Side-chain requirements for a nanobody directed at the ribosomal silencing factor RsfS

A tryptophan, the next-to-last residue of its chain, marked the site examined here on RsfS, a ribosomal silencing factor from Pseudomonadota. It belonged to a helical stretch that also presented leucine, methionine and tyrosine, beside strands and loops bearing aliphatic, polar and acidic side chains. The binder was a nanobody of 125 residues. All structures were computed, and every effect on binding was inferred from those models rather than measured.

Target sequence: MQGTELQQFIIDQLDDAKAEDIITIDVQGKSSITDQMIICTGTSSRHLMSVADRLIEACRKNGLMPLGVEGQGISDWIVVDLGDAIVHIMQDESRRMYELEKLWS

Starting nanobody: EVQLVESGGGLVQPGGSLRLSCAASGFLFGIYIMSWVRQAPGKGLEWIGRIIFEGGTKYNPSLKSLVTISRDNSKNTLYLQMNSLRAEDTATYYCARERLGSPRPPGDLSGLDYWGQGTTVTVSS

Here is the predicted structure of the unmutated complex.
């Protein structure tokens, strides 16, 4: 699973978990670490963890093993590295503070 | 196990240039915000700047014209380029990792969860 198929799979999982303001950023040729960034907002640390856990579980059920997960536990920002995509699950304050969308605009 | 190892320090003449390196291991380097901090002898810690991902930098305004932070995520390495060095730039230079999940304003050192051992730069005739 890769490219647009992977993107849509991730978006569907985030939407099912009620993540908000989901955006995708194509970073091919702009980033050395992935092909796309998918950024969404959760409403609390607990919601962030739920979104991340559900995404990871869905990935595993489809034979897609995450390369790494950072920020689990008490967190305003969880990162799930799926190789061809990196998913950022953030509370609104953290998302505004770092302005990740602007790095590749 | 998170490790940060600085290198490239040494003796340099005033007006000279030096590039420091920080080798990172034990974590997903490419997604972390990284900082450089220095401590002159007998003085407190001074934040130099930070870099997010592959380009978003913020610098201490007093040092902005003298330093450039970059990173090579394929080599898990952070760099600090220093130019036009002066005697007051003599210090131990540290790299440090910013903790995820608790955003801090630029220059707030309380958000730095892992530090290297430091590399000493001496600017002297």
């Amino acid at each position: 699973m890769q490219g647009t198929e992977l993107q849509q799979f991730i978006i569907d999982q985030l939407d099912d978990a009620k993540a908000e303001d989901i955006i995708t950023i194509d970073v091919q040729g702009k980033s050395s670490i992935t092909d796309q960034m998918i950024i969404c907002t959760g409403t609390s640390s607990r919601h962030l963890m739920s979104v991340a856990d559900r995404l990871i579980e869905a990935c595993r059920k489809n034979g897609l093993m995450p390369l790494g997960v950072e920020g689990q536990g008490i967190s305003d920002w969880i990162v799930v590295d799926l190789g061809d995509a990196i998913v950022h699950i953030m509370q609104d304050e953290s998302r505004r503070m770092y302005e990740l969308e602007k790095l590749w605009s | 196990e998170v490790q940060l190892v600085e290198s490239g320090g040494g003796l340099v003449q005033p007006g000279g240039s030096l590039r420091l390196s920080c080798a990172a291991s034990g974590f997903l380097f490419g997604i972390y915000i990284m900082s450089w901090v220095r401590q002159a002898p007998g003085k407190g810690l001074e934040w130099i700047g930070r870099i997010i991902f592959e380009g978003g930098t913020k610098y201490n305004p007093s040092l902005k014209s003298l330093v450039t932070i970059s990173r090579d995520n394929s080599k898990n390495t952070l760099y600090l380029q220093m130019n036009s060095l002066r005697a007051e730039d003599t210090a131990t230079y540290y790299c440090a990792r910013e903790r995820l999940g608790s955003p801090r304003p630029p220059g707030d050192l309380s958000g730095l969860d892992y530090w290297g051992q430091g590399t000493t730069v001496t600017v002297s005739s």

Residues were numbered sequentially along each chain, not by an antibody scheme. Each variant was made from, and compared with, the best design up to that point, termed the working design. The starting nanobody could not be placed on RsfS with confidence.

(1) Pro103→Trp put a large aromatic side chain into CDR3, in place of a proline whose contacts were unknown. For this binder, the edit was predicted to hinder binding. The variant had no reliable placement either, so no contact could explain the loss.

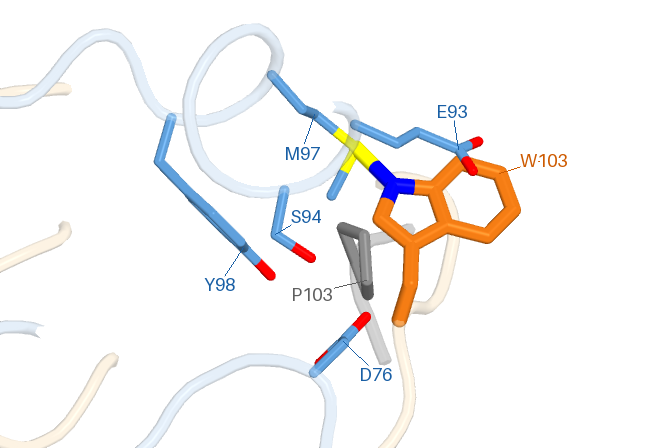
Pro103→Trp is shown near target Asp76, Met97 and Tyr98, with the old side chain in gray, the new one in orange and target residues in blue. Throughout, dashed lines are the polar contacts of just the one model drawn; only those that persist from model to model count as bonds in the text.

(2) Phe53→Ala cut a CDR2 aromatic residue, with no established partners, back to a methyl group. This variant was predicted to bind less tightly than the working design. Its position on the target remained uncertain, although the result suggested that the ring supplied useful nonpolar surface.

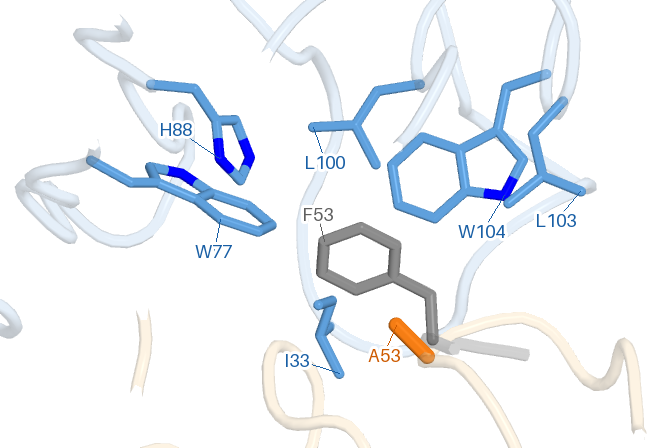
Phe53→Ala is shown with target Ile33, Trp77, His88, Leu100, Leu103 and Trp104.

(3) Glu98→Ile exchanged an acidic residue at the start of CDR3, its contacts likewise undefined, for a branched hydrophobic one. Under this variant, interaction with the target was expected to be disfavoured. No dependable complex emerged, and the cause stayed open.

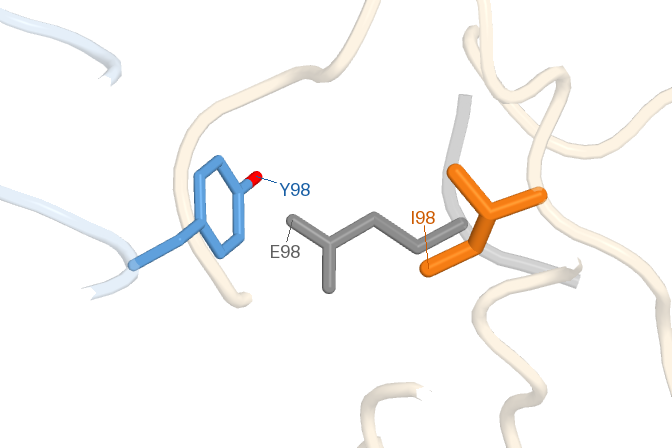
The binder's Glu98→Ile edit is shown beside target Tyr98.

(4) Leu100→Asp introduced a negative charge into CDR3, replacing a leucine to which no contacts could be assigned. The variant showed poorer predicted binding. Its placement was uncertain, but a carboxylate may have been a poor substitute for a hydrophobic group near a site with several acidic residues.

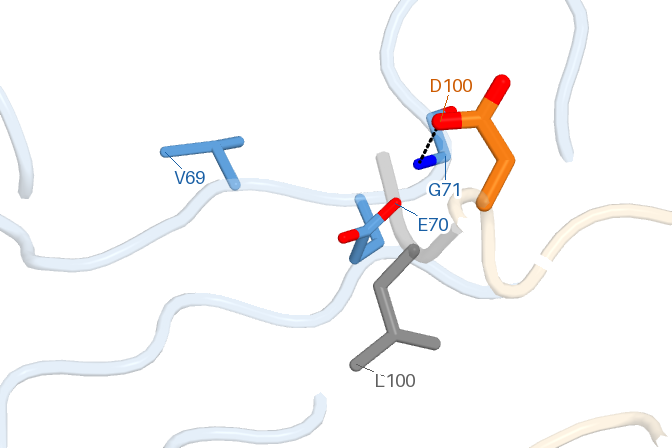
The binder's Leu100→Asp edit is shown with target Val69, Glu70 and Gly71, the old binder being laid onto the new pose.

(5) Gly30→Ala + Tyr32→Asp added a methyl group and an acid to CDR1, where neither original residue had known partners. For this binder, the pair was computed to be roughly binding-neutral, and it was not retained. The complex remained ill defined, and the two effects could not be separated.

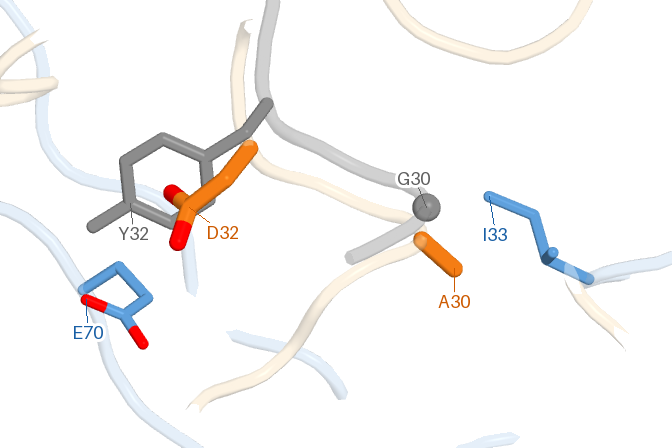
Gly30→Ala + Tyr32→Asp is shown with target Ile33 and Glu70.

(6) Gly101→Pro restricted the CDR3 backbone at a glycine whose contacts were unresolved. The variant was predicted to bind about as tightly as the working design, which was kept. Stiffening the loop here did not produce a well-defined complex.

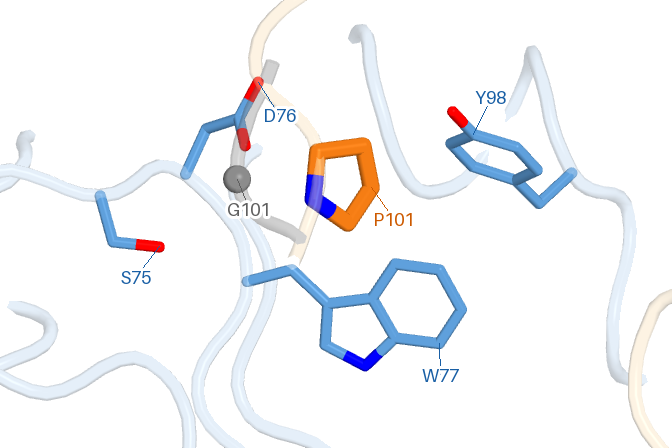
Gly101→Pro is shown with target Ser75, Asp76, Trp77 and Tyr98.

(7) Phe53→His replaced the CDR2 phenylalanine, still without assigned contacts, with a smaller and more polar ring. Interaction with the target was predicted to be disfavoured. The model offered no trustworthy contacts, but together with the alanine result it suggested that this position preferred a large hydrophobic side chain.

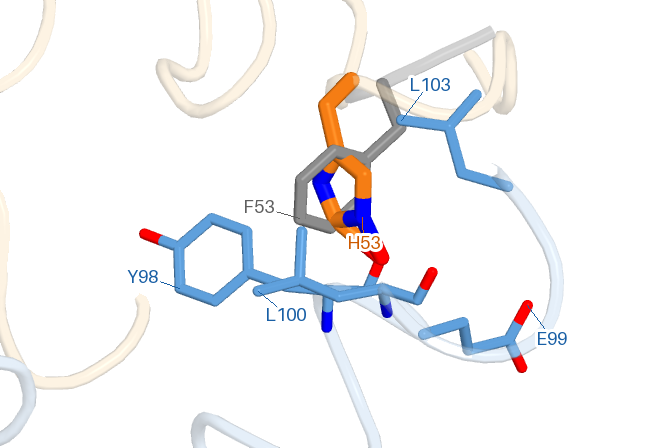
Phe53→His is shown with target Tyr98, Glu99, Leu100 and Leu103, the old binder being laid onto the new pose.

(8) Tyr32→Arg placed a long, positively charged side chain in CDR1, where the tyrosine had no established partner. The variant showed far better predicted binding and became the working design. The nanobody now took up a well-defined position, with its Arg32 forming a salt bridge to Glu70 on a target strand. Charge complementarity probably anchored the loop. Aspartate at this position could not have made that bridge, and may have cost little earlier because there was no settled interface to disturb.

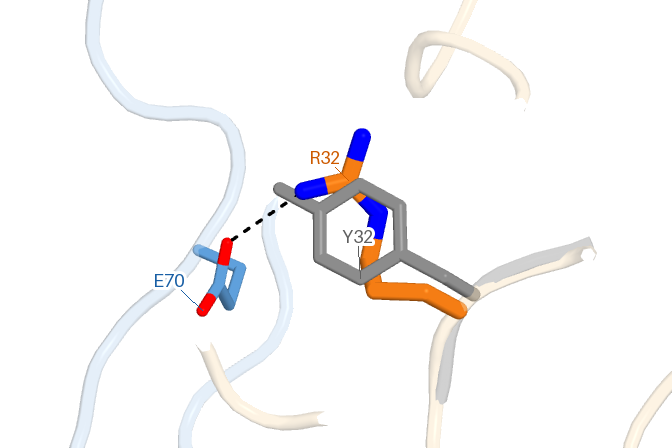
Tyr32→Arg is shown with target Glu70.

(9) Ile31→Phe enlarged a CDR1 residue that rested against Glu70, Val79 and Ile86 on the target's strands. For this binder, the edit was predicted to hinder binding severely. The nanobody could no longer be placed reliably. The isoleucine probably occupied a close-fitting space that could not take a longer, rigid ring.

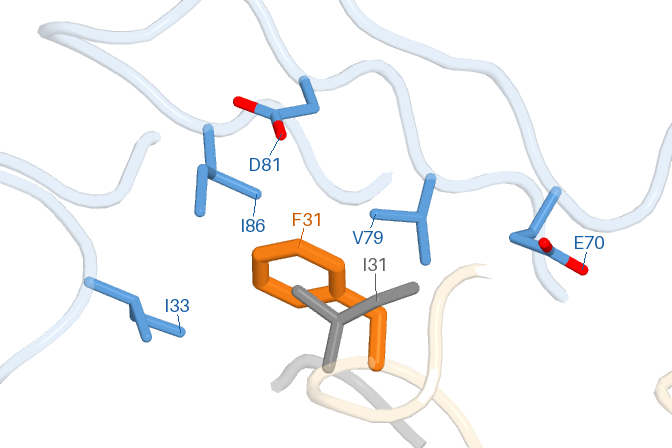
Ile31→Phe is shown with target Ile33, Glu70, Val79, Asp81 and Ile86.

(10) Arg32→Lys + Phe53→Tyr combined two conservative edits. The arginine had paired with target Glu70, while the phenylalanine lay among target Met37, His88, Leu100, Leu103 and Trp104. The variant was predicted to bind less tightly than the working design. Lysine kept the salt bridge, and tyrosine kept the ring's neighbours while reaching target Ile33 and hydrogen bonding to target His88. Further contacts formed with target Tyr98 and Ser75, but binder Leu28 lost its packing and backbone hydrogen bond to target Glu70, and binder Ile31 left target Val79. The loosening of CDR1 may have outweighed the gains, although neither edit could be blamed alone.

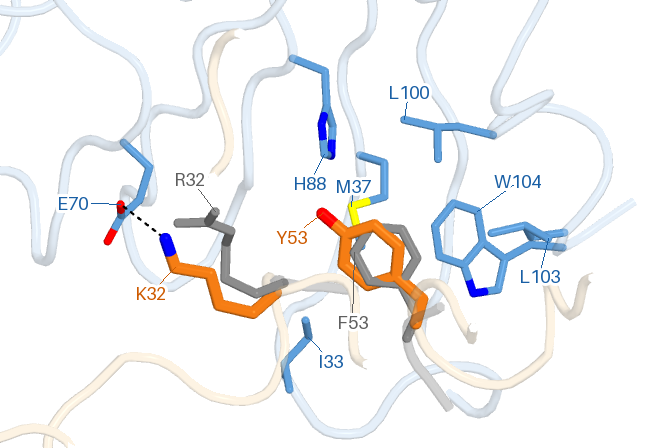
Arg32→Lys + Phe53→Tyr is shown with target Met37, Glu70, His88, Leu103 and Trp104.

(11) Leu28→Tyr altered a CDR1 leucine that lay against target Gly68 and Glu70 and made a backbone hydrogen bond to the latter. Under this variant, interaction was expected to be strongly disfavoured. The complex lost its defined arrangement. As at binder position 31, an aromatic ring apparently fitted the target's strands less well than a compact aliphatic side chain.

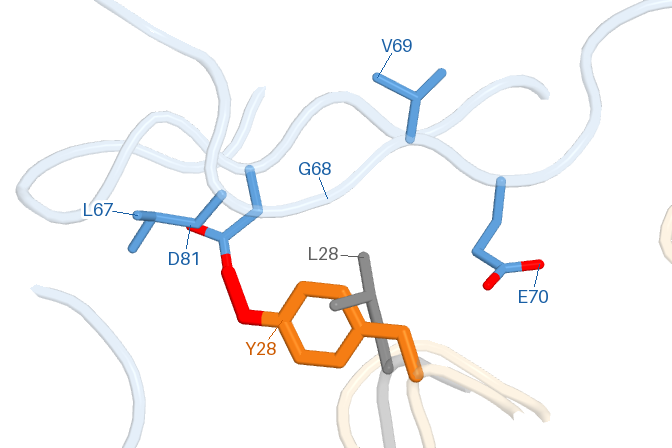
Leu28→Tyr is shown with target Leu67, Gly68, Val69, Glu70 and Asp81.

(12) Gly55→Val added a small branched side chain to CDR2, at a glycine that made no consistent contact with the target. The variant showed better predicted binding, and the edit was carried forward alongside Arg32. The valine settled against target Leu103, and framework Asn73 of the binder gained a hydrogen bond to target Ser32. The likely benefit was coverage of hydrophobic helical surface that glycine could not reach.

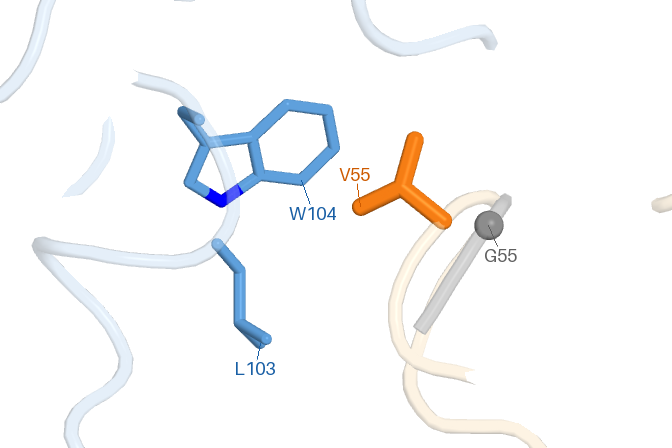
Gly55→Val is shown with target Leu103 and Trp104.

(13) Gly30→Phe added an aromatic ring at a CDR1 glycine that only grazed target Ile33. For this binder, the edit was modelled as hindering binding. The ring lay against target Ile33 and Ile86, but the hydrogen bond from binder Asn73 to target Ser32 disappeared. Its bulk may have displaced the adjacent framework, a cost not apparent with the small alanine tried earlier as part of a pair.

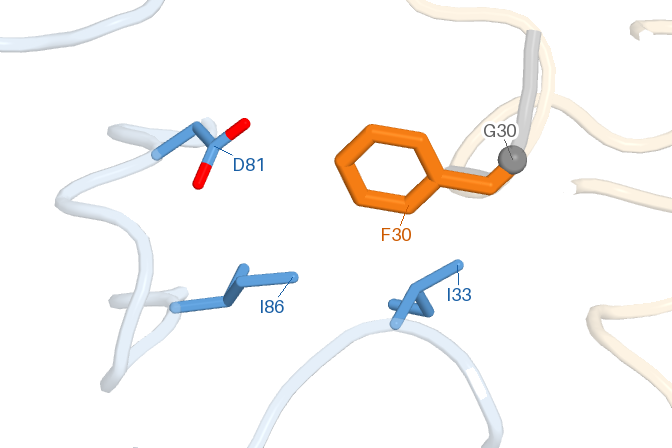
Gly30→Phe is shown with target Ile33, Asp81 and Ile86.

(14) Ser102→Gly + Pro103→Trp changed adjacent CDR3 residues. The serine had made a backbone hydrogen bond to target Asp76, and the proline had touched target Glu93, Ser94, Met97 and Tyr98. The variant was predicted to bind more tightly than the working design and replaced it. Glycine preserved the bond to Asp76, and tryptophan lay against Met97 and Tyr98. Binder Gly101 gained a backbone hydrogen bond to target Tyr98, while binder Glu98 lost its bond to that tyrosine and binder Ile33 parted from target Trp77. Since Pro103→Trp alone had been unfavourable in the starting nanobody, the ring may have needed a flexible neighbour or an already anchored interface. Neither edit could be credited separately.

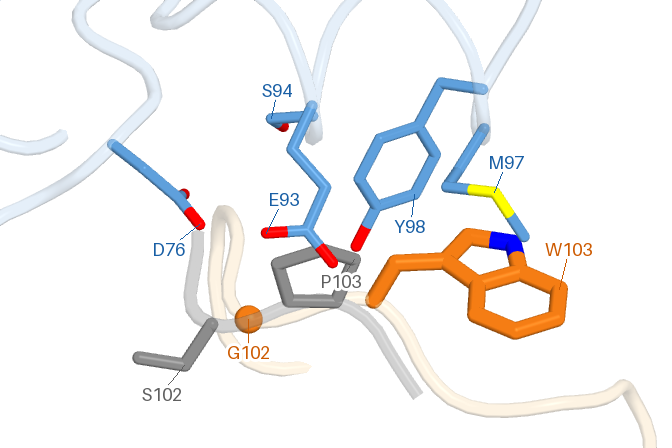
Ser102→Gly + Pro103→Trp is shown with target Asp76, Glu93, Ser94, Met97 and Tyr98.

(15) Gly101→Trp placed an indole on the CDR3 glycine whose backbone bonded to target Tyr98. Interaction with the target was computed to be strongly disfavoured. The new ring met target Ser75, but that backbone bond was lost, as was the packing of binder Leu100 against target Val79. Binder Ile33 and Glu98 recovered their earlier contacts, and binder Leu100 formed a main-chain hydrogen bond with target Trp77. The bulky residue probably forced the loop into a less suitable arrangement. The smaller proline had been tolerated here, though only before the complex was well defined.

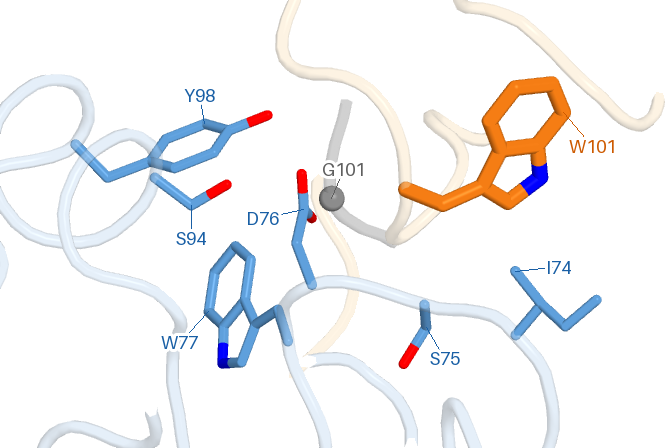
Gly101→Trp is shown with target Ser75, Asp76, Trp77 and Tyr98.

(16) Trp103→Gly removed the CDR3 side chain that rested on target Met97 and Tyr98. The variant showed poorer predicted binding. Glycine only brushed target Asp76 and Met97. Binder Gly101 lost its bond to target Tyr98 and binder Leu28 left target Val69, although binder Ile33 and Glu98 again regained their former partners. In this setting, the tryptophan appeared both to cover the helix and to support the shape of CDR3.

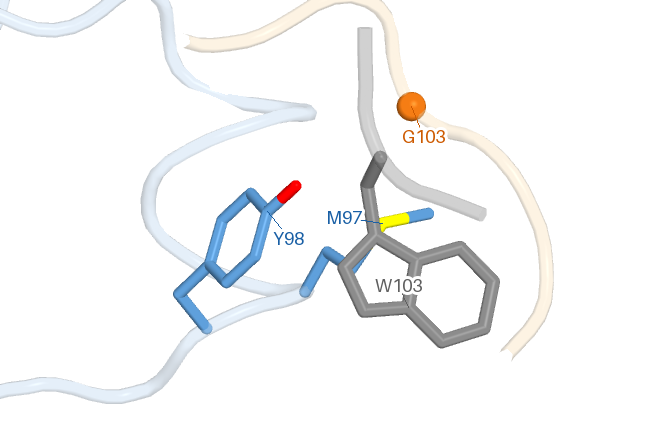
Trp103→Gly is shown with target Met97 and Tyr98.

The best design overall was variant 14, which carried Tyr32→Arg + Gly55→Val + Ser102→Gly + Pro103→Trp. It had a confidently modelled interface and was predicted to bind far better than the starting nanobody.

Final sequence: EVQLVESGGGLVQPGGSLRLSCAASGFLFGIRIMSWVRQAPGKGLEWIGRIIFEVGTKYNPSLKSLVTISRDNSKNTLYLQMNSLRAEDTATYYCARERLGGWRPPGDLSGLDYWGQGTTVTVSS

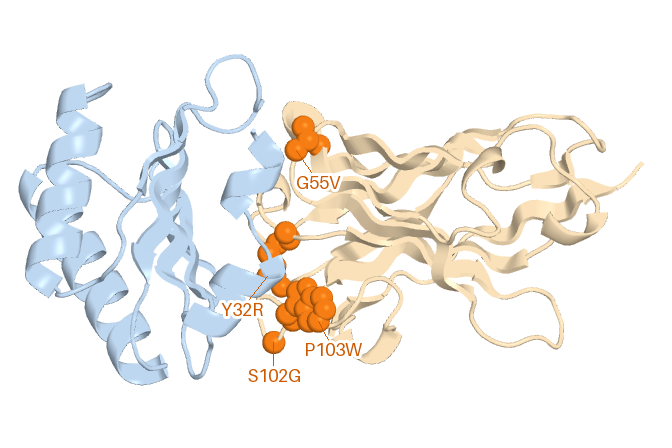
The whole final complex is shown with the target in pale blue, the binder in pale orange and the side chains that differ from the start as orange spheres.

Taken together, the predictions favoured a binder that joined a well-placed positive charge to closely fitted hydrophobic packing. In CDR1, this meant Arg32 opposite target Glu70, with the aliphatic Leu28 and Ile31 on the target's strands. In CDR2, it meant a nonpolar ring at position 53 among target Met37, His88, Leu103 and Trp104, and a small hydrophobic residue at 55 against the last two. Binder Glu54 and Asn73, neither of which was varied, added hydrogen bonds to the target loop around Ser32. In CDR3, the models favoured leucine at 100 against target Glu70, Trp77 and Val79, glycines at 101 and 102 bonding through their backbones to target Tyr98 and Asp76, and, in that context, tryptophan at 103 over target Met97 and Tyr98. They argued against aromatic bulk at binder positions 28, 30, 31 and 101, smaller or more polar residues at 53, isoleucine at 98, an acid at 100 and glycine at 103. New contacts were no guarantee of better predicted binding, particularly when they came at the expense of CDR1's fit around target Glu70.